# Substitutions in a nanobody against a ComF family protein

The target was a ComF family protein from Clostridium botulinum: ISLVSSVYYSGNVKELILKLKYKSEFISGKAFINYMMDTIDIHHIKFDIITYVPSSKKALKERGYNQGEYLAKLVAEKTNKKVVKVLEKSKKTKDQIGLTKNQRWENLKNSFKCVDINKIQGKNILLVDDVLTTGATTFYCSKEMILNGAKDVSILTVAKSTL

The starting nanobody, numbered sequentially along its chain, was: EVQLAESGGGLVEPGGSLRLSCAASGRTSNIYYLGWGRQAPGKQRELVATIDEDGSPYYVDSVKGRFTISRDNAKNTVYLQMNSLKPEDTAVYYCNAVKISRSGRMSRSWGQGTQVTVSS

Predicted structure:
């Protein structure tokens, strides 16, 4: 059992995540919030602030919003915690389709920078994203925050890819 | 859990050197980062230097070129060599360890600190 995902990626979950990613359906996000809150409760995840995996400029133009930010705001409403932007992408990355595991990790190395380090100093941070694949994205996000003074980084995703 | 024991602090003149050491004991098997932070009077604690399990160091700008972090994985010990010390380096220096779990959660623990004073 992993602290990083609320559900496994399956046929019905895949459809809901695609609706969230590409059609901006708030109903899909609300279908996931109960699973996310159960995960927080079952694992006793403690945090002071919430942040999210940043989107690339390309993804923001295509979708019009950051799915992780939307999910983070839903968790914030349920927990009465603040959502803070503390990460941005700092360089272009290749698409991860077709990359090996080593290539995916190299593709994401040094891709993230903190943009508001005074807000993370000594804080317990909940990092939110929609899907966990290899863990490379969330690892490098967590690394950047830890090296800039965060106390604790817990990772919460809606789903974990098994493929 | 993890216990961190700092040593090597003291009084030194400007331009001098000190070497801090920190031994980690207890549950040490999943420590990924070891490092040092400091807290000057009236200031927030700040990170100074961090070293990962592969020996790759990270420094804040104010100490680059003057401080060197190293670790001995066999002894679970981290060192901070501090050269060209300045009065503004005066602080309590805290060892810290960052663990990483199977799920990727990172968490930091701090030692109790050792005083470094740089004055004439």
């Amino acid at each position: 059992i992993s602290l990083v995902s609320s559900v496994y990626y399956s046929g019905n979950v895949k459809e809901l995540i695609l609706k969230l990613k590409y059609k901006s359906e708030f109903i899909s996000g609300k279908a996931f919030i109960n699973y996310m809150m159960d995960t927080i409760d079952i694992h006793h995840i403690k945090f002071d602030i919430i942040t999210y995996v940043p989107s690339s400029k390309k993804a923001l133009k295509e979708r019009g919003y950051n799915q992780g930010e939307y999910l983070a705001k839903l968790v914030a409403e349920k927990t009465n915690k603040k959502v803070v932007k503390v990460l941005e992408k700092s360089k272009k990355t290749k698409d991860q389709i077709g990359l090996t595991k080593n290539q995916r990790w190299e593709n994401l190395k040094n891709s993230f920078k903190c943009v508001d380090i005074n807000k993370i100093q000594g804080k317990n941070i909940l990092l939110v994203d929609d899907v966990l694949t290899t863990g490379a994205t969330t690892f490098y996000c967590s690394k950047e925050m830890i090296l800039n003074g965060a106390k604790d980084v817990s990772i919460l995703t809606v789903a974990k890819s098994t493929l | 859990e993890v216990q961190l024991a700092e040593s090597g602090g003291g009084l030194v003149e400007p331009g001098g050197s000190l070497r801090l050491s920190c031994a980690a004991s207890g549950r040490t098997s999943n420590i990924y980062y070891l490092g040092w932070g400091r807290q000057a009077p009236g200031k927030q604690r700040e990170l100074v230097a961090t070293i990962d399990e592969d020996g790759s160091p990270y420094y804040v700008d104010s100490v680059k070129g003057r401080f060197t972090i190293s670790r001995d994985n066999a002894k679970n010990t981290v060192y901070l060599q501090m050269n060209s010390l300045k009065p503004e380096d005066t602080a309590v220096y805290y060892c810290n360890a960052v663990k990483i779990s199977r799920s990727g959660r990172m968490s930091r623990s701090w030692g109790q600190g050792t005083q470094v004073t740089v004055s004439s």

Every structure and outcome here was a computer prediction, not a laboratory measurement.

## Val98Ile + Ile100Ala

Val98Ile + Ile100Ala, in the nanobody's CDR3 loop, was predicted to weaken binding severely. Val98 had rested against target Ile146, and Ile100 against target Phe139, both on a helix. The variant had no reliable bound pose. Crowding at 98 or lost hydrophobic contact at 100 could have been responsible. The starting sequence remained the working design.

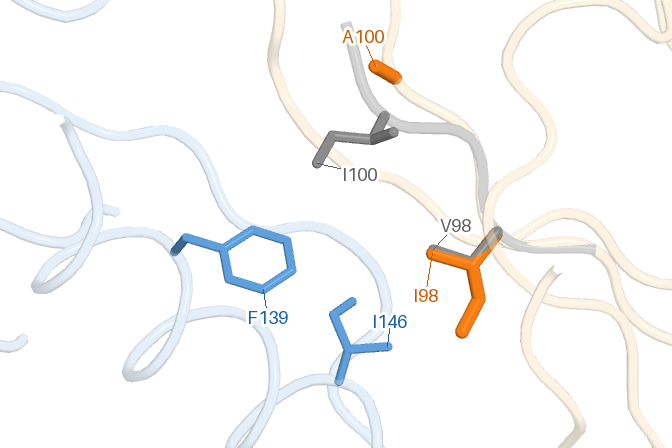
Val98Ile + Ile100Ala is overlaid on the earlier pose, with old side chains gray, new ones orange, and target Phe139 and Ile146 blue. Dashes in these pictures mark polar contacts in a single prediction; some don't hold up in repeat predictions, and the text doesn't count them.

## Ser103Tyr + Arg108Leu

Ser103Tyr + Arg108Leu was predicted to impair binding greatly. Ser103 had touched target Leu3, while Arg108 had hydrogen-bonded to the target backbone at Ile146 and Ala150. Leucine's side chain cannot donate such bonds, a plausible cost, although the variant's placement was too uncertain to inspect.

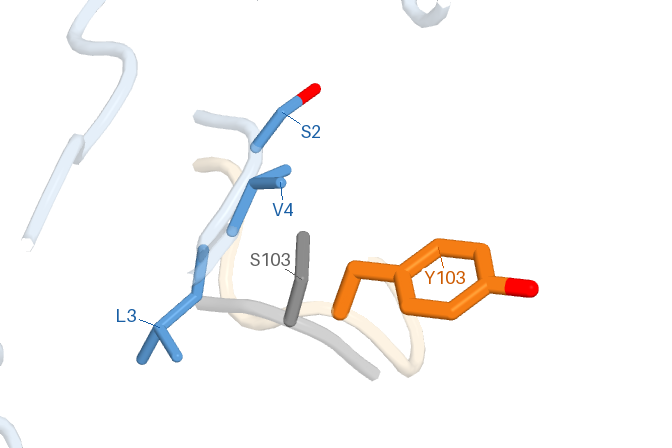
Ser103Tyr is shown beside target Ser2, Leu3 and Val4.

## Thr50Trp + Gly104Leu

Predicted binding fell sharply with Thr50Trp + Gly104Leu. Thr50, in CDR2, had leaned on target Leu147, and Gly104 had grazed target Ile155. No dependable pose emerged. Tryptophan may have fitted poorly, or leucine may have hindered a CDR3 turn that glycine allowed.

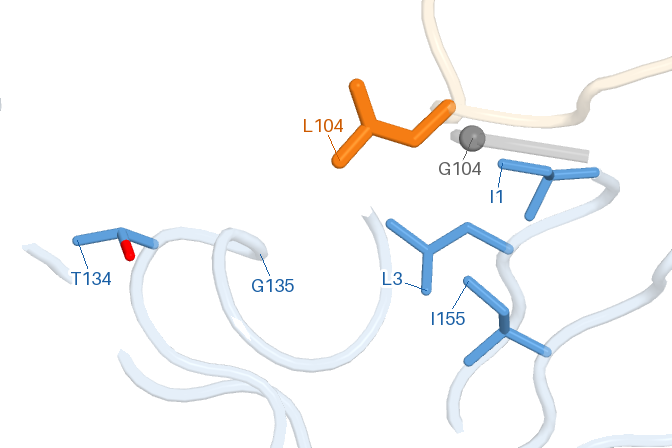
Gly104Leu is shown with target Ile1, Leu3 and Ile155.

## Thr50Met + Met106Asn

Thr50Met + Met106Asn was predicted to weaken binding greatly, leaving the new contacts unresolved. Met106 had nestled among target Phe139, Ser142, Lys143 and Ile146 while its backbone bonded to target Val153. Short, polar asparagine probably suited that largely greasy patch poorly, though the substitution beside target Leu147 may also have contributed.

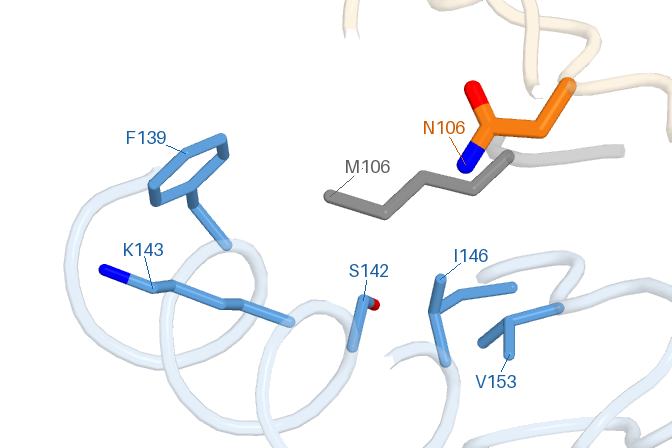
Met106Asn is overlaid on the earlier pose near target Phe139, Ile146 and Val153.

## Tyr33Lys + Ser103Val

With Tyr33Lys + Ser103Val, binding was predicted to be much weaker. Tyr33, in CDR1, had covered target Ile146 and Leu147. Lysine could have brought unwelcome charge near those hydrophobic residues and target Lys143, or valine could have disturbed the contact with target Leu3. No trustworthy pose distinguished these possibilities.

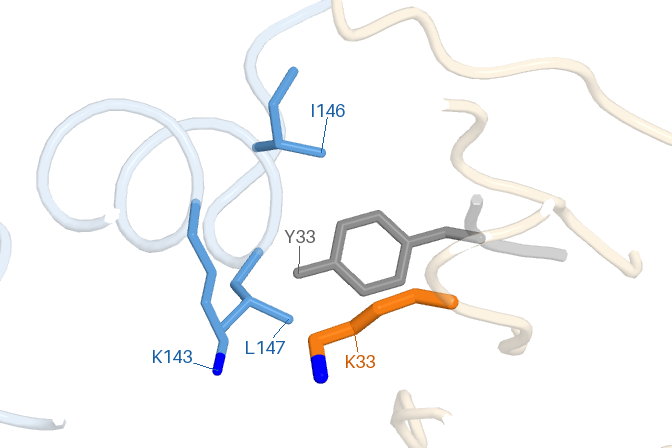
Tyr33Lys is shown with target Lys143, Ile146 and Leu147.

## Ser56Thr + Arg102Pro

Ser56Thr + Arg102Pro was predicted to strengthen binding, and this variant became the working design. Neither position consistently touched the target before or after, so their contacts did not explain the gain.

Proline restricts backbone motion and may have steadied CDR3. In the new working design, neighboring Ser103 hydrogen-bonded to target Ser2 and Leu3, which fitted that idea without excluding a role for Thr56.

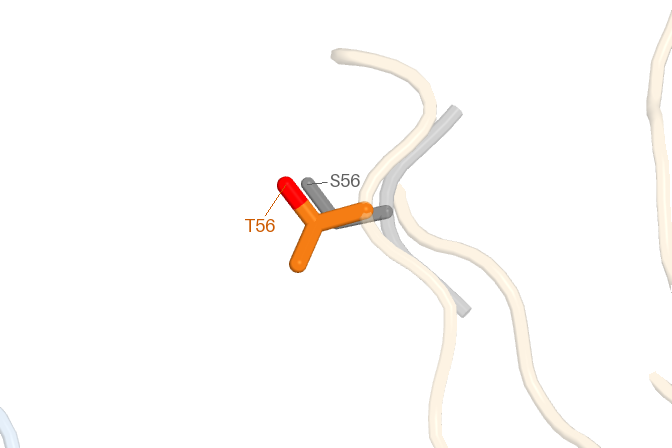
Ser56Thr is shown with no target residue close enough to draw.

## Pro57Gly + Ser103Thr

Pro57Gly + Ser103Thr was predicted to impair binding and was dropped. Ser103 had lain against target Ile1 and Leu3 and bonded to target Ser2 and Leu3, whereas Thr103 held no lasting contact. Threonine keeps the hydroxyl, but its branching may have shifted the loop. Position 57 made no stable contact in either form, though glycine could have loosened CDR2.

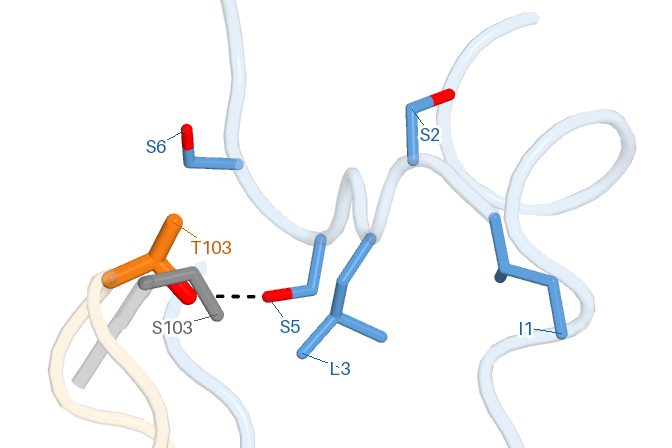
Ser103Thr is shown near target Ile1, Ser2, Leu3, Ser5 and Ser6.

## Ser103Thr + Ser107Gly

Ser103Thr + Ser107Gly was predicted to weaken binding severely, with no clear pose. Ser103 had engaged the target's N-terminus, while Ser107 had only brushed target Lys151 and Asp152. However, Ser107 sat between Met106 and Arg108, whose backbones both bonded to the target, so glycine may have made that stretch too flexible.

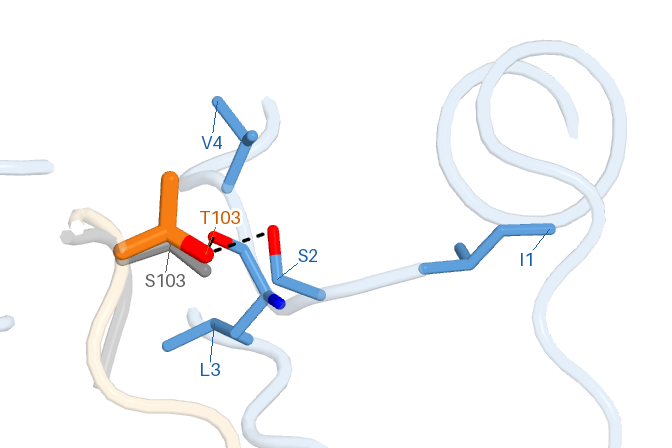
Ser103Thr is shown with target Ile1 through Val4.

## Arg105Lys + Met106Tyr

A large predicted loss of binding followed Arg105Lys + Met106Tyr. Arg105 had formed a salt bridge with target Asp152 and a hydrogen bond with target Ser154. Lysine keeps the charge but has less reach, and tyrosine's rigid ring may not have fitted methionine's niche by target Phe139 and Ile146. The variant could not be placed reliably.

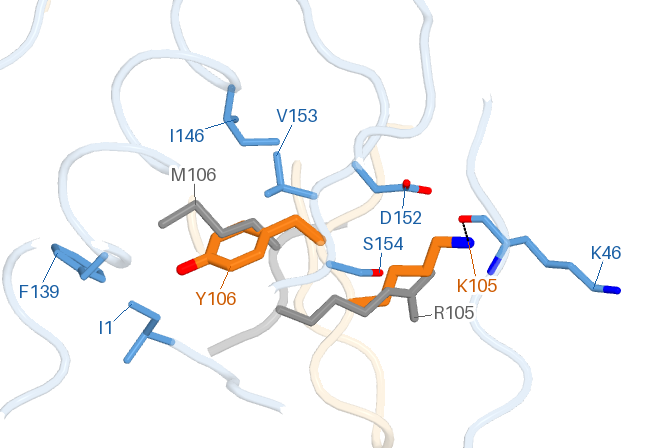
Arg105Lys + Met106Tyr is shown with target Phe139, Ile146 and Asp152 through Ser154.

## Tyr58Phe + Arg108Met

Tyr58Phe + Arg108Met was predicted to impair binding heavily. Tyr58 had hydrogen-bonded to target Lys143, and Arg108 to the target backbone at Ile146 and Ala150. Both substitutions kept much of the bulk but removed the polar ends, suggesting that shape alone was insufficient at one or both sites. The new contacts remained uncertain.

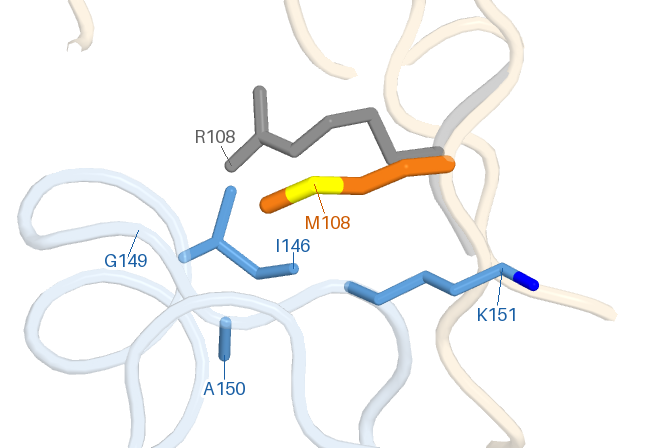
Arg108Met is overlaid on the earlier pose beside target Ile146, Ala150 and Lys151.

## Thr50Phe + Tyr58Arg

Thr50Phe + Tyr58Arg was predicted to weaken binding. Phe50 preserved threonine's contact with target Leu147, so a larger residue could fit there. Arg58 only skimmed that leucine and lost tyrosine's hydrogen bond and packing with target Lys143, perhaps through charge repulsion.

Nanobody Asp52 gained a salt bridge to that lysine, but Ser103 and Arg105 lost hydrogen bonds to target Ser2, and Arg105 also lost its bond to target Ser154.

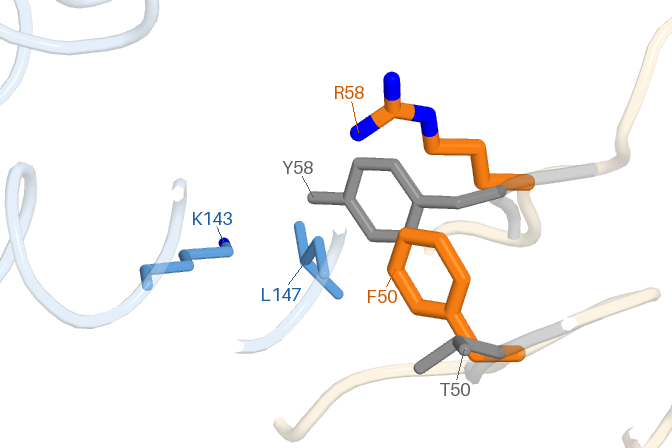
Thr50Phe + Tyr58Arg is shown with target Lys143 and Leu147.

## Ser103Thr + Ser107Pro

Binding was predicted to be far weaker with Ser103Thr + Ser107Pro, and no convincing pose was found. Threonine may again have disturbed the bonds to target Ser2 and Leu3. Proline, replacing a serine that lightly touched target Lys151 and Asp152, could have kinked the backbone running alongside them.

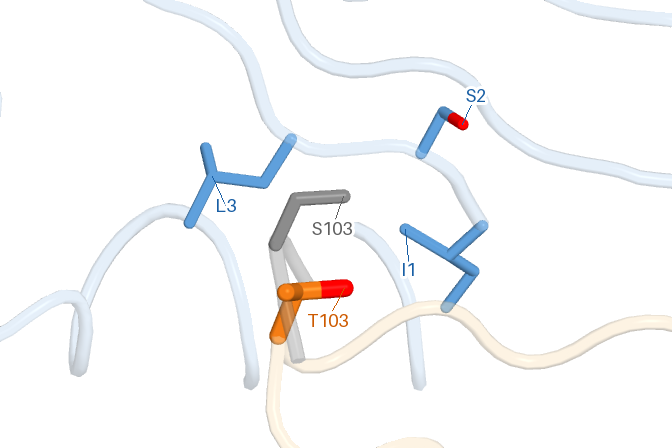
Ser103Thr is shown beside target Ile1, Ser2 and Leu3.

## Arg105His + Arg108Ile

Arg105His + Arg108Ile was predicted to impair binding severely. Histidine, shorter and mostly neutral, was unlikely to preserve the salt bridge to target Asp152, and isoleucine's side chain could not bond to the target backbone at Ile146 and Ala150. Either loss might have explained why the variant lacked a settled pose.

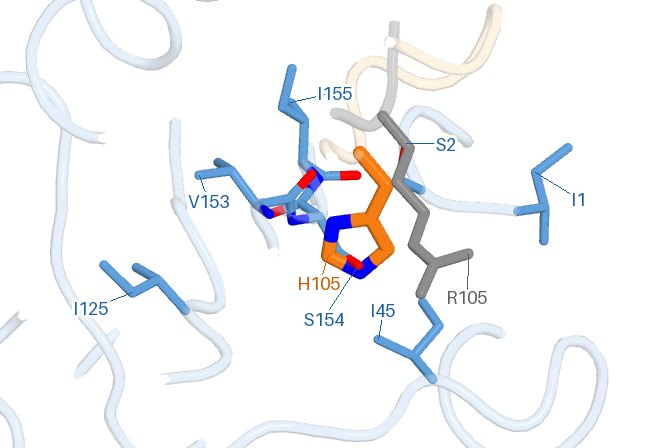
Arg105His is overlaid on the earlier pose near target Ile1, Ser2 and Ser154.

## Ser103Phe + Gly104Val

Ser103Phe + Gly104Val was predicted to weaken binding greatly. Ser103 had bonded to target Ser2 and Leu3, with Gly104 just reaching those residues and target Ile155. Bulky side chains may have distorted this compact turn, though the variant's contacts could not be assigned.

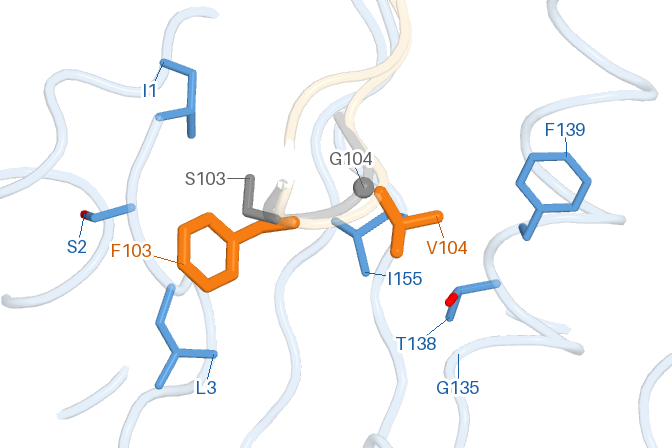
Ser103Phe + Gly104Val is shown with target Ser2, Leu3, Phe139 and Ile155.

## Tyr33Met + Glu53Asn

Tyr33Met + Glu53Asn was predicted to improve binding greatly, and both substitutions joined Thr56 and Pro102 in the working design. Where Tyr33 had covered target Ile146 and Leu147, Met33 lay against target Lys143 and Leu147. That lysine also gained a salt bridge from nanobody Asp52, plus packing and a hydrogen bond from nanobody Tyr32. Meanwhile, nanobody Ser103 and Arg105 gave up hydrogen bonds to target Ser2.

Flexible, uncharged methionine may have let its neighbors close around the lysine. Position 53 had no persistent contact before or after, but removing its charge could have helped indirectly.

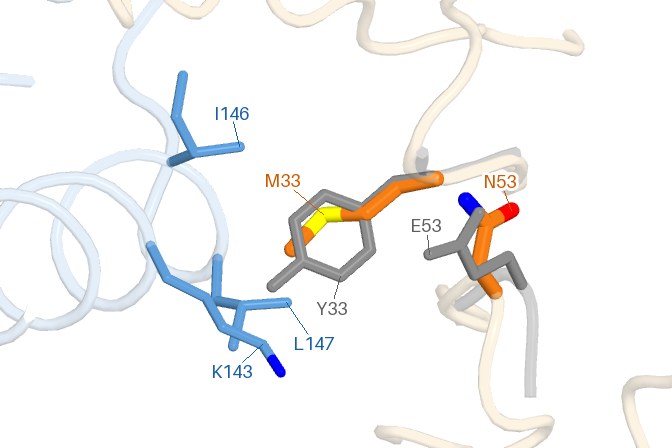
Tyr33Met + Glu53Asn is shown with target Lys143, Ile146 and Leu147.

## Asp52Gly + Val98Ala

Asp52Gly + Val98Ala was predicted to impair binding sharply and gave no reliable pose. Glycine removed the carboxylate that had paired with target Lys143, while alanine shortened the side chain that had met target Ile146. Lost charge pairing, lost packing or both were likely responsible.

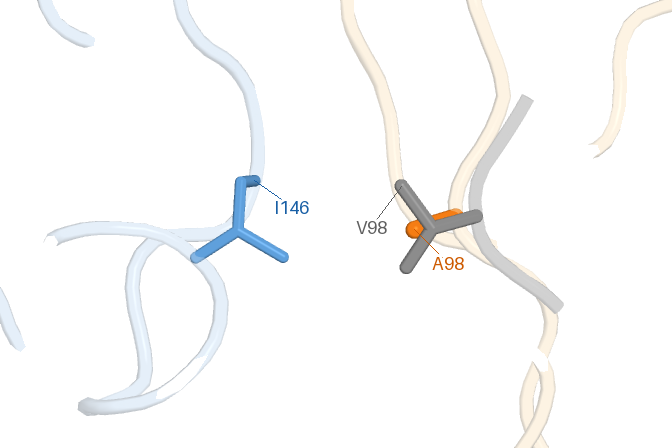
Val98Ala is overlaid on the earlier pose beside target Ile146.

## Tyr58Ala + Ser103Trp

Tyr58Ala + Ser103Trp was predicted to weaken binding severely. Ala58 lost tyrosine's hydrogen bond to target Lys143 and scarcely reached target Leu147. Trp103 settled against target Val4, but the backbone bonds from nanobody positions 103 and 104 to target Ser2 disappeared. The added hydrophobic contact apparently could not offset these losses.

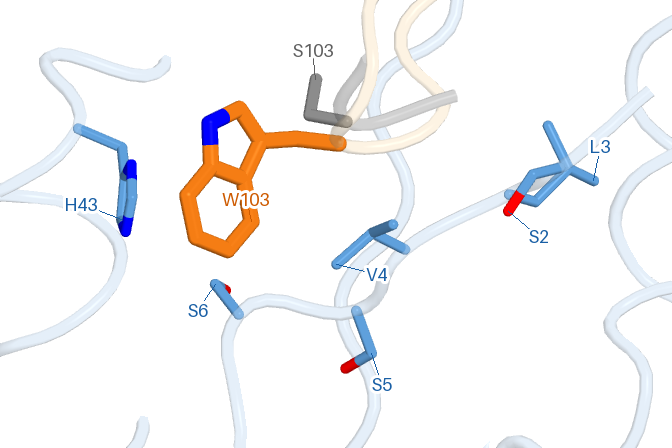
Ser103Trp is shown with target Ser2 through Ser6 and His43.

## The resulting design

The best design carried Tyr33Met + Glu53Asn + Ser56Thr + Arg102Pro. It was predicted to bind far better than the starting nanobody, with a confidently modelled interface.

Its sequence was: EVQLAESGGGLVEPGGSLRLSCAASGRTSNIYMLGWGRQAPGKQRELVATIDNDGTPYYVDSVKGRFTISRDNAKNTVYLQMNSLKPEDTAVYYCNAVKISPSGRMSRSWGQGTQVTVSS

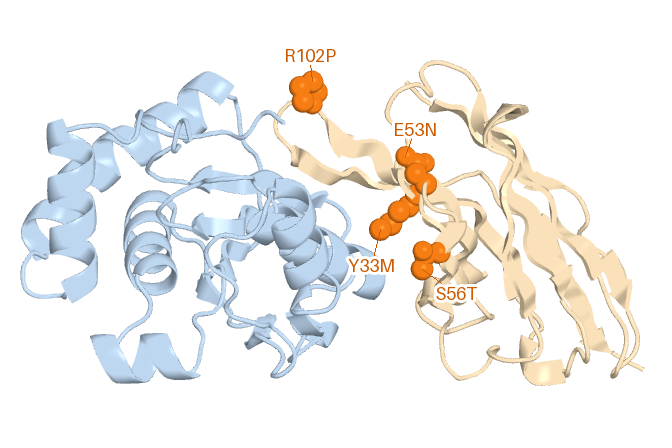
The whole complex is shown with the target pale blue, the nanobody pale orange and the substituted side chains as orange spheres.

## What this target wants from a binder

The predictions favored hydrophobic cover for the target's helix: nanobody Tyr32 and Ile100 on Phe139, Val98 on Ile146, Met33 and Thr50 on Leu147, and flexible Met106 spanning Phe139 to Ile146. Around target Lys143, they favored an acidic partner, nanobody Asp52, with hydrogen bonds from Tyr32 and Tyr58.

They also favored a CDR3 that engaged the target's backbone. A compact Pro102, Ser103 and Gly104 turn met target Ser2, Met106 paired with target Val153, and long, polar Arg108 bonded to target Ile146, Ala150 and Lys151.

Because substitutions came in pairs, individual effects remained inferences. Within that limit, the predictions argued against lysine at nanobody position 33, larger residues at 103 and 104, glycine or proline at 107, trimming 52, 98 or 100, and replacing Tyr58, Arg105, Met106 or Arg108.